# Reading a minibinder interface, swap by swap

The starting design is an 84-residue minibinder with three helices, modelled against a periplasmic heavy metal sensor from Bacteroidota, possibly just one domain of it. All structures and binding effects here are computed, not measured.

Target sequence: MKNIFITIYLIVATFYLTNAQGPHHHGNYEQLKAQKVAFITERLDLTPNEAQLFWPLYNELEKKIDALKDDRRSLKQVCGKELESSTMSDKEIEVIADNFVKGQLQEAKLLEEYHLKFKKILPPRKILLLYHTENEFKRHLLHQIKGGGGKGHGANIGGVE

Starting design: SEKEIIEAQIDVINDQMQDIHDQQTALLKAEGKKQGIDVDKLTDDDDLEWLIVEQMPEDFQKYMALYHRYVRLDRERNRLRRLL

The binder's first helix lies beside target H143. Its second brings acidic side chains to target K69, R72, R73 and K76, and nonpolar ones to target L32 and L142. Its third runs from target N28 and Q31 across to target F137, H140 and L141.

Each candidate is built from the best design so far and compared with it, and its swaps are dropped unless described as kept. Residues belong to the binder unless marked as the target's.

## 1. W50D + V53M + F60N + R75N

W50 rests against target R73, V53 against target N28, Y29 and L32, and F60 against target N28 and Q31. R75 forms a salt bridge with target E42. Are these swaps likely to harm binding?

Yes, they are likely harmful. The model cannot place this candidate reliably. Trading two aromatic rings for small polar groups may remove too much contact surface, though no swap is tested alone.

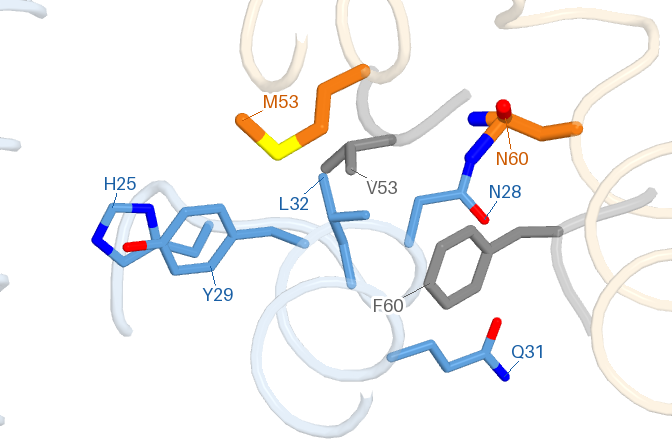
V53M and F60N near target N28, Y29, Q31 and L32, with old side chains gray, new ones orange and target residues blue. Here and below, any dashes link polar atoms that lie close in one sampled model; a bond that most other predictions lack is treated as absent in the text.

## 2. H68K

H68 lies against target Q35 and hydrogen-bonds to it. Does H68K reduce the binder's predicted affinity?

No, predicted affinity rises, and the swap is kept. K68 only grazes target Q35, so the contacts do not explain the gain. The histidine's hydrogen bond appears dispensable.

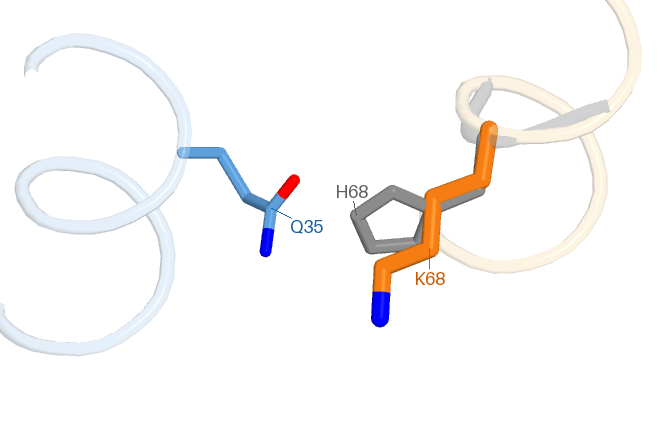
H68K beside target Q35.

## 3. D45E + M56L + F60S + M64F

D45 touches target L142 and hydrogen-bonds to target Q144, while M56 brushes target N28. F60 meets target N28 and Q31, and M64 sits among target L32, Q35 and L141. How would you describe the predicted impact of these swaps?

Strongly negative, most likely. No dependable binding arrangement emerges. Serine probably leaves a gap at 60, and a rigid ring may fit poorly where flexible methionine lay.

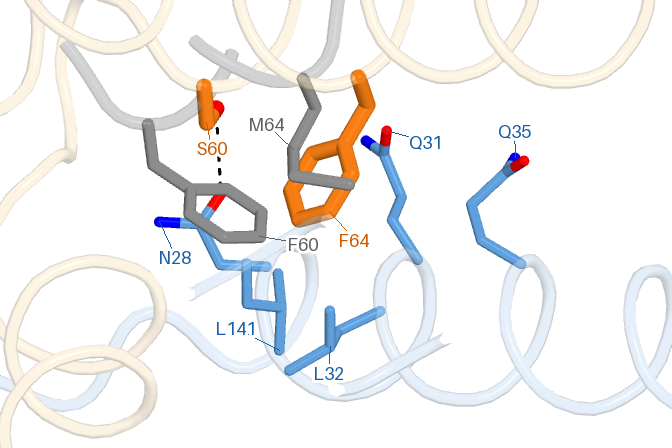
M64F and F60S with target N28, Q31, L32, Q35 and L141.

## 4. E54K

E54 leans on target H25. Is E54K likely to hurt binding?

Yes, it probably does. K54 makes only glancing contact with target H25 and D70. D47 gains a salt bridge to target R73, but R75 comes near the similarly charged target R43. Reversing an acid's charge may suit this lysine- and arginine-rich face poorly.

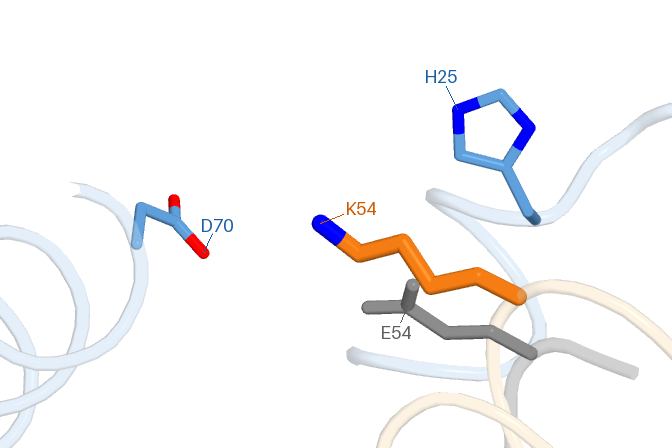
E54K with target H25 and D70.

## 5. W50D + E54P + F60T + M64K

W50 covers target R73, E54 touches target H25, F60 meets target N28 and Q31, and M64 contacts target L32, Q35 and L141. Does this combination lower predicted affinity?

Yes, it seems to fall sharply, and the binder's position becomes uncertain. Two rings are lost, lysine brings a charge between target leucines, and proline may distort the second helix. Any of these could contribute.

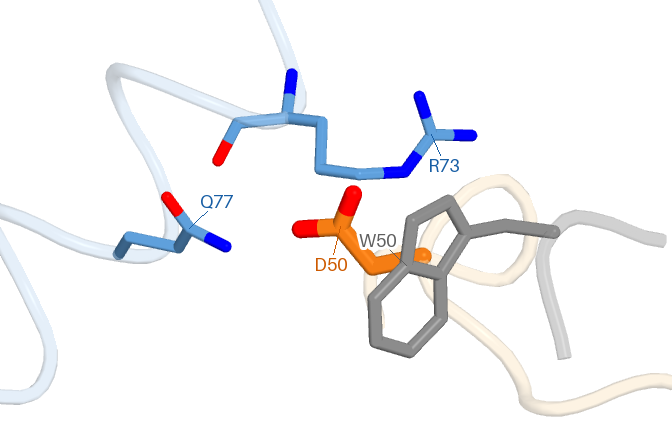
W50D near target R73 and Q77, with the candidate laid onto the earlier design's pose.

## 6. V39I + L48A + E49I + Y63R

V39 skims target I145, L48 rests on target L142, and E49 on target L32. Y63 lies against target L141 and hydrogen-bonds to its backbone. What impact on binding would you expect?

A strongly negative one is predicted, with no trustworthy complex to inspect. Alanine and arginine are plausibly poor replacements for the side chains covering target L142 and L141.

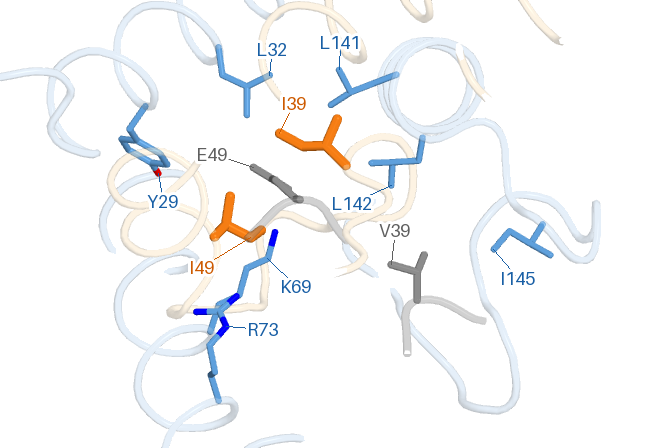
E49I and V39I near target L32, K69, L142 and I145, with the candidate laid onto the earlier design's pose.

## 7. D46N + E54Y + F60L + Q61M

D46 forms salt bridges with target K69 and R72, plus a backbone hydrogen bond with target R73. E54 touches target H25, F60 meets target N28 and Q31, and Q61 hydrogen-bonds to target Q31. Are these swaps likely to be harmful?

Yes, likely very harmful, and the model finds no convincing fit. Asparagine keeps aspartate's shape without its charge, and methionine cannot replace glutamine's hydrogen bond. Either loss may matter.

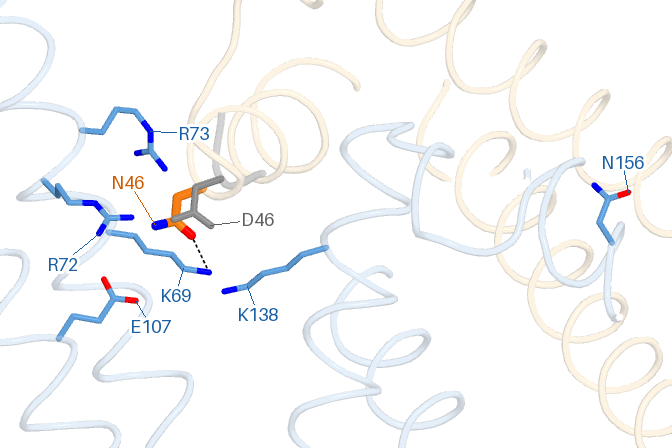
D46N with target K69, R72 and R73.

## 8. T43N + D46G + F60L + Q61L

T43 brushes target K146, and D46 pairs with target K69 and R72. F60 and Q61 both meet target Q31. Does this set reduce predicted affinity?

Yes, it appears to drop steeply, again without a reliable placement. This candidate shares the previous one's loss of charge at 46, ring at 60 and amide at 61, so their effects remain entangled.

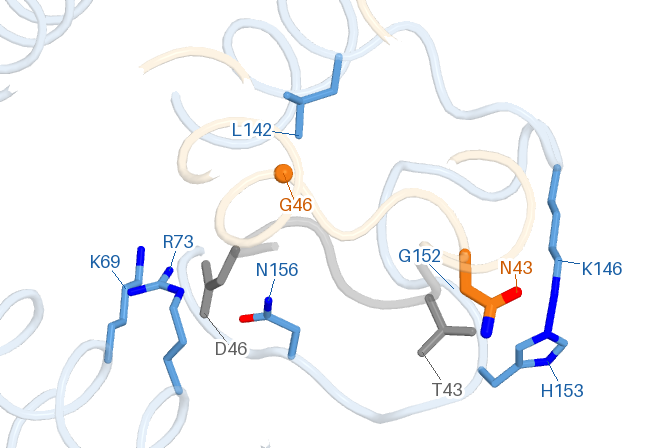
D46G and T43N near target K69, R73 and K146, with the candidate laid onto the earlier design's pose.

## 9. Q24N + D47I + E49Q + M56I

Q24 hydrogen-bonds to target H143, and D47 pairs with target K76. E49 touches target L32, and M56 grazes target N28. How would you describe the predicted effect here?

Very negative, most likely. How the chains would meet is unclear. Removing two acids probably weakens attraction to the target's basic patch.

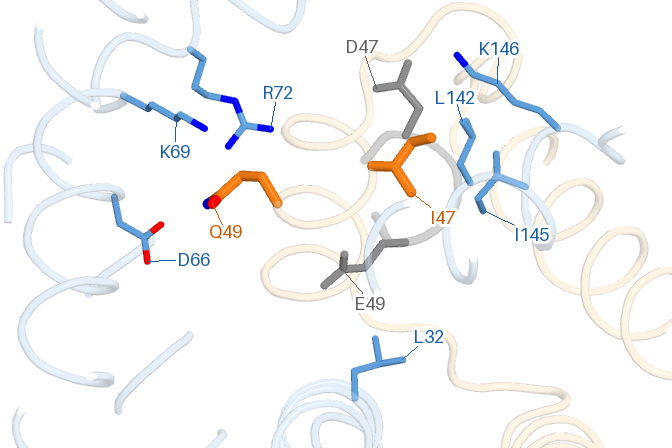
D47I and E49Q near target L32, K69, R72 and L142.

## 10. H21K + E49D + E54D + R75N

H21 hydrogen-bonds to target H143, E49 touches target L32, E54 touches target H25, and R75 pairs with target E42. Is binding likely to suffer?

Yes, it likely does. The binder shifts: K21 meets target Q144, D49 just reaches target L141, D54 has no lasting partner, and N75 hydrogen-bonds to target R43. Q24 loses its bond to target H143, D44 its bridge to target R72, and M64 its contact with target L141. The shorter acids keep their charge, so reach may matter too.

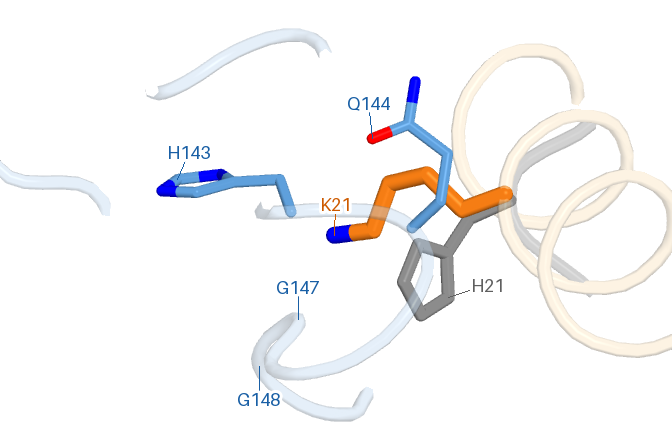
H21K with target H143 and Q144.

## 11. H21Y + Q24H + Q55L + Y67F

H21 and Q24 both hydrogen-bond to target H143, while Q55 has no consistent partner. Y67 lies among target Q35, F137, H140 and L141. Do these swaps reduce predicted affinity?

No, it seems to increase greatly, and all four are kept. Y21 spreads over target H143, Q144 and G149, hydrogen-bonding to the backbone of target Q144, which H24 also touches. L55 makes a backbone hydrogen bond with target N28, and F67 reaches target F39. I52 gains contact with target L141, and F60 replaces V53 against target L32.

A broader ring at 21 and a less polar one at 67 may improve the fit, but no swap can claim the credit alone.

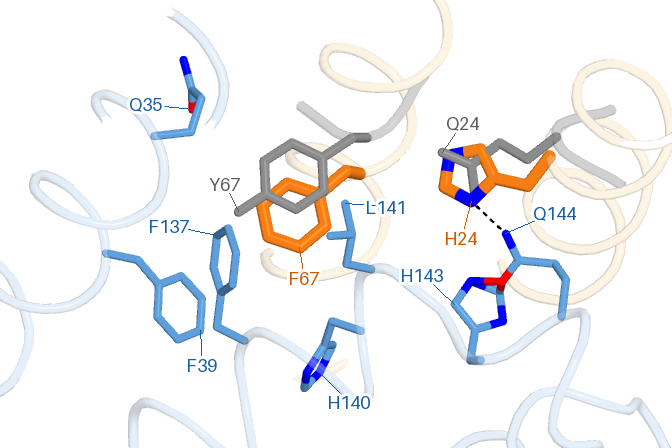
Y67F and Q24H with target F39, F137, H140, L141, H143 and Q144.

## 12. Q18E + H24Q + F67A + Y70A

Q18 skims target G149 and G150, and H24 touches target Q144. F67 nestles among target F39, F137, H140 and L141, and Y70 covers target H140 and H143. What is the likely impact on binding?

Negative, most likely. E18 has no regular partner, and Q24, A67 and A70 only brush target H140. A new salt bridge from D74 to target R139 apparently cannot offset the lost contacts, including those of two large rings.

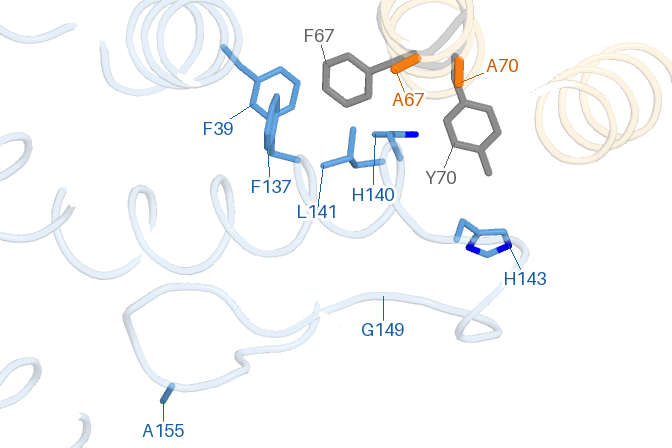
F67A and Y70A with target F39, F137, H140, L141 and H143.

## 13. Y21H + H24N + P57S + R75Y

Y21 contacts target H143, Q144 and G149, and H24 contacts target Q144. P57 grazes target H24, H25 and N28. R75 pairs with target E42, close to target R43. Are these swaps likely to harm binding?

Yes, they are likely harmful. H21 hydrogen-bonds to the backbone of target Q144 and I145, and N24 bonds to target Q144. S57 stays peripheral, and Y75 finds no stable partner. Y63 also leaves target L141, and F67 leaves target F39. The new hydrogen bonds may be worth less than the lost nonpolar contacts and salt bridge.

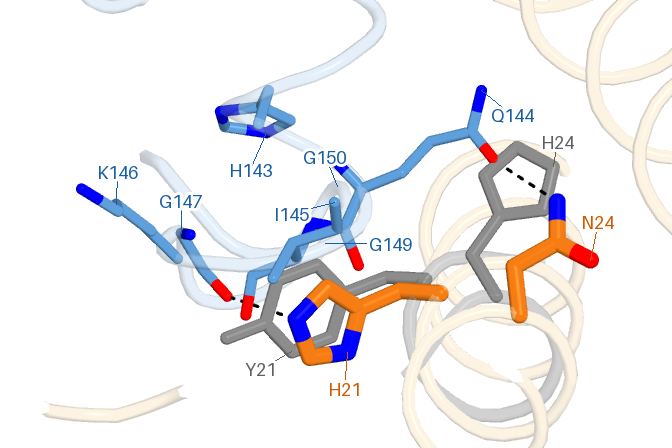
Y21H and H24N with target H143, Q144 and I145.

## 14. L42D + W50F + V53L + Y70R

L42 brushes target I145, and W50 rests on target R73. V53 touches target Y29 and makes a backbone hydrogen bond with target N28. Y70 covers target H140 and H143. Does this set lower predicted affinity?

No, it seems to rise, and these swaps are kept. L53 retains the backbone bond and spans target N28, Y29 and L32, while R70 hydrogen-bonds to target H140. F50 stays on target R73, and D42 has no lasting contact. Leucine's reach and arginine's bond may outweigh D46 leaving target K69 and E49 leaving target L32.

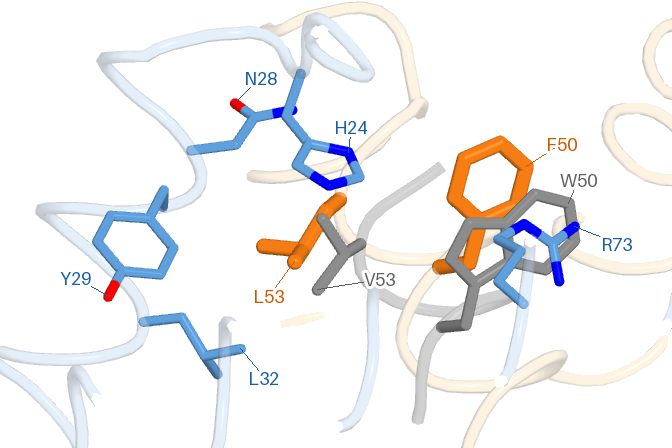
V53L and W50F with target N28, Y29, L32 and R73.

## 15. F50W

F50 lies against target R73. How would you describe the predicted impact of F50W?

Negligible, most likely, so F50 stays. W50 makes the same contact, and R70 adds a hydrogen bond to target H143. Either ring seems to suit the arginine, which suggests the previous gain came from the other swaps.

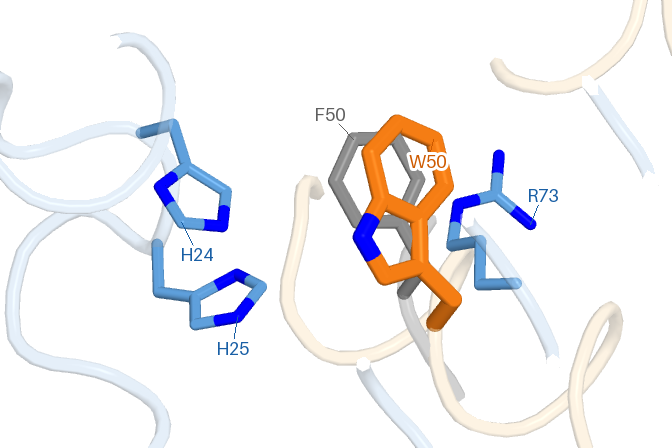
F50W with target H24, H25 and R73.

## 16. D46P + L48Y + E54Q + Y63S

D46 pairs with target R72, L48 touches target L142, and E54 has a backbone hydrogen bond with target H25. Y63 rests on target L141 and bonds to its backbone. Are these swaps likely to damage binding?

Yes, probably severely. The binder moves, with P46 against target K69, Y48 on target L142 and Q54 bonded to target H25. S63 loses steady contact, and M64 leaves target Q35 and L141. Uncovering target L141 and removing two acids are plausible causes.

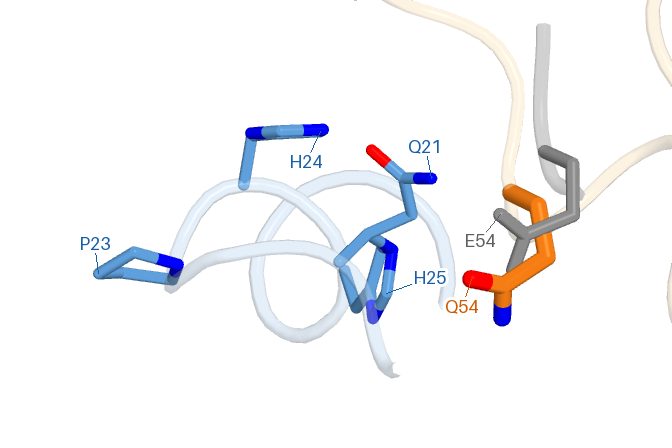
E54Q with target P23, H24 and H25.

## 17. Y21H + F50W + L55Q + R70Y

Y21 lies against target H143 and K146, and F50 against target R73. L55 has a backbone hydrogen bond with target N28, and R70 bonds to target H140. Does restoring the starting residues here reduce predicted affinity?

Yes, it seems to fall greatly. The binder shifts, carrying W50 to target L32, F137 and L141, and Q55 to target A20 and H25. H21 only skims target Q144, Y70 touches target H140 without the bond, and the acids change partners. Since F50W alone is neutral, the loss probably involves positions 21, 55 or 70.

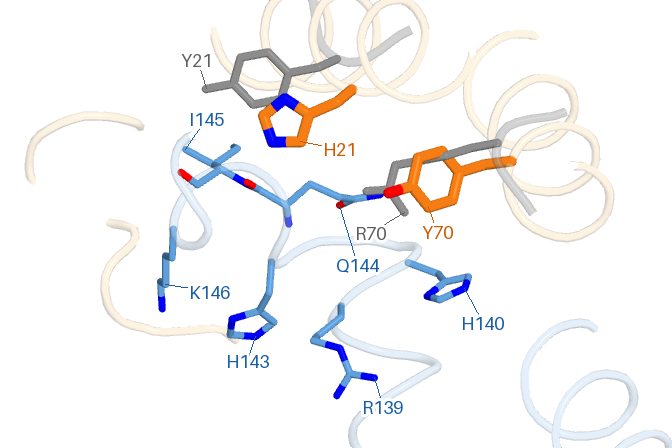
Y21H and R70Y with target H140, H143, Q144 and K146.

## The resulting design

Candidate 14 is the best overall, carrying H21Y + Q24H + L42D + W50F + V53L + Q55L + Y67F + H68K + Y70R. It is predicted to bind far better than the start, with a confidently modelled interface.

Final design: SEKEIIEAQIDVINDQMQDIYDQHTALLKAEGKKQGIDVDKDTDDDDLEFLILELMPEDFQKYMALFKRRVRLDRERNRLRRLL

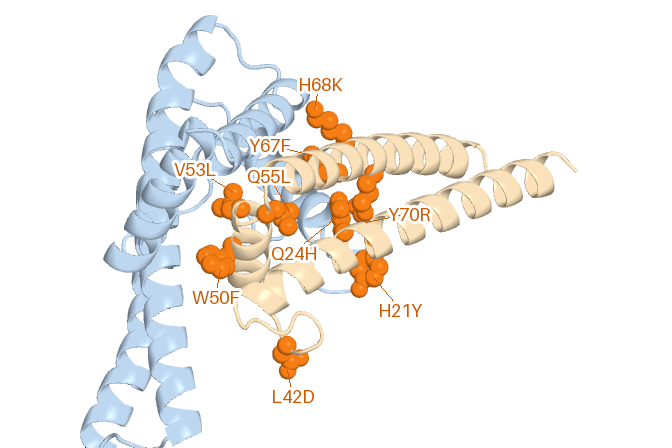
The whole final complex, with the target pale blue, the binder pale orange and side chains that differ from the start as orange spheres.

## What this target wants from a binder

The predictions favor nonpolar cover for target L32, F137, L141 and L142, supplied by L48, I52, L53, F60, Y63, M64 and F67. Next to it, they favor acids at 44 through 47 and at 49, facing target K69, R72, R73, K76 and K138. Either phenylalanine or tryptophan at 50 suits target R73.

Around the edges, the favored design places Y21 and H24 against target H143, and R75 opposite target E42. It has side chains that hydrogen-bond at 61 and 70, for target Q31 and H140, and L55 making a backbone bond with target N28. Most of these preferences are inferred from grouped swaps. Single swaps support lysine over histidine at 68 and glutamate over lysine at 54.

The predictions argue against stripping acids from the second helix, giving up the rings at 60, 63 and 67, or trading nonpolar contact for extra hydrogen bonds.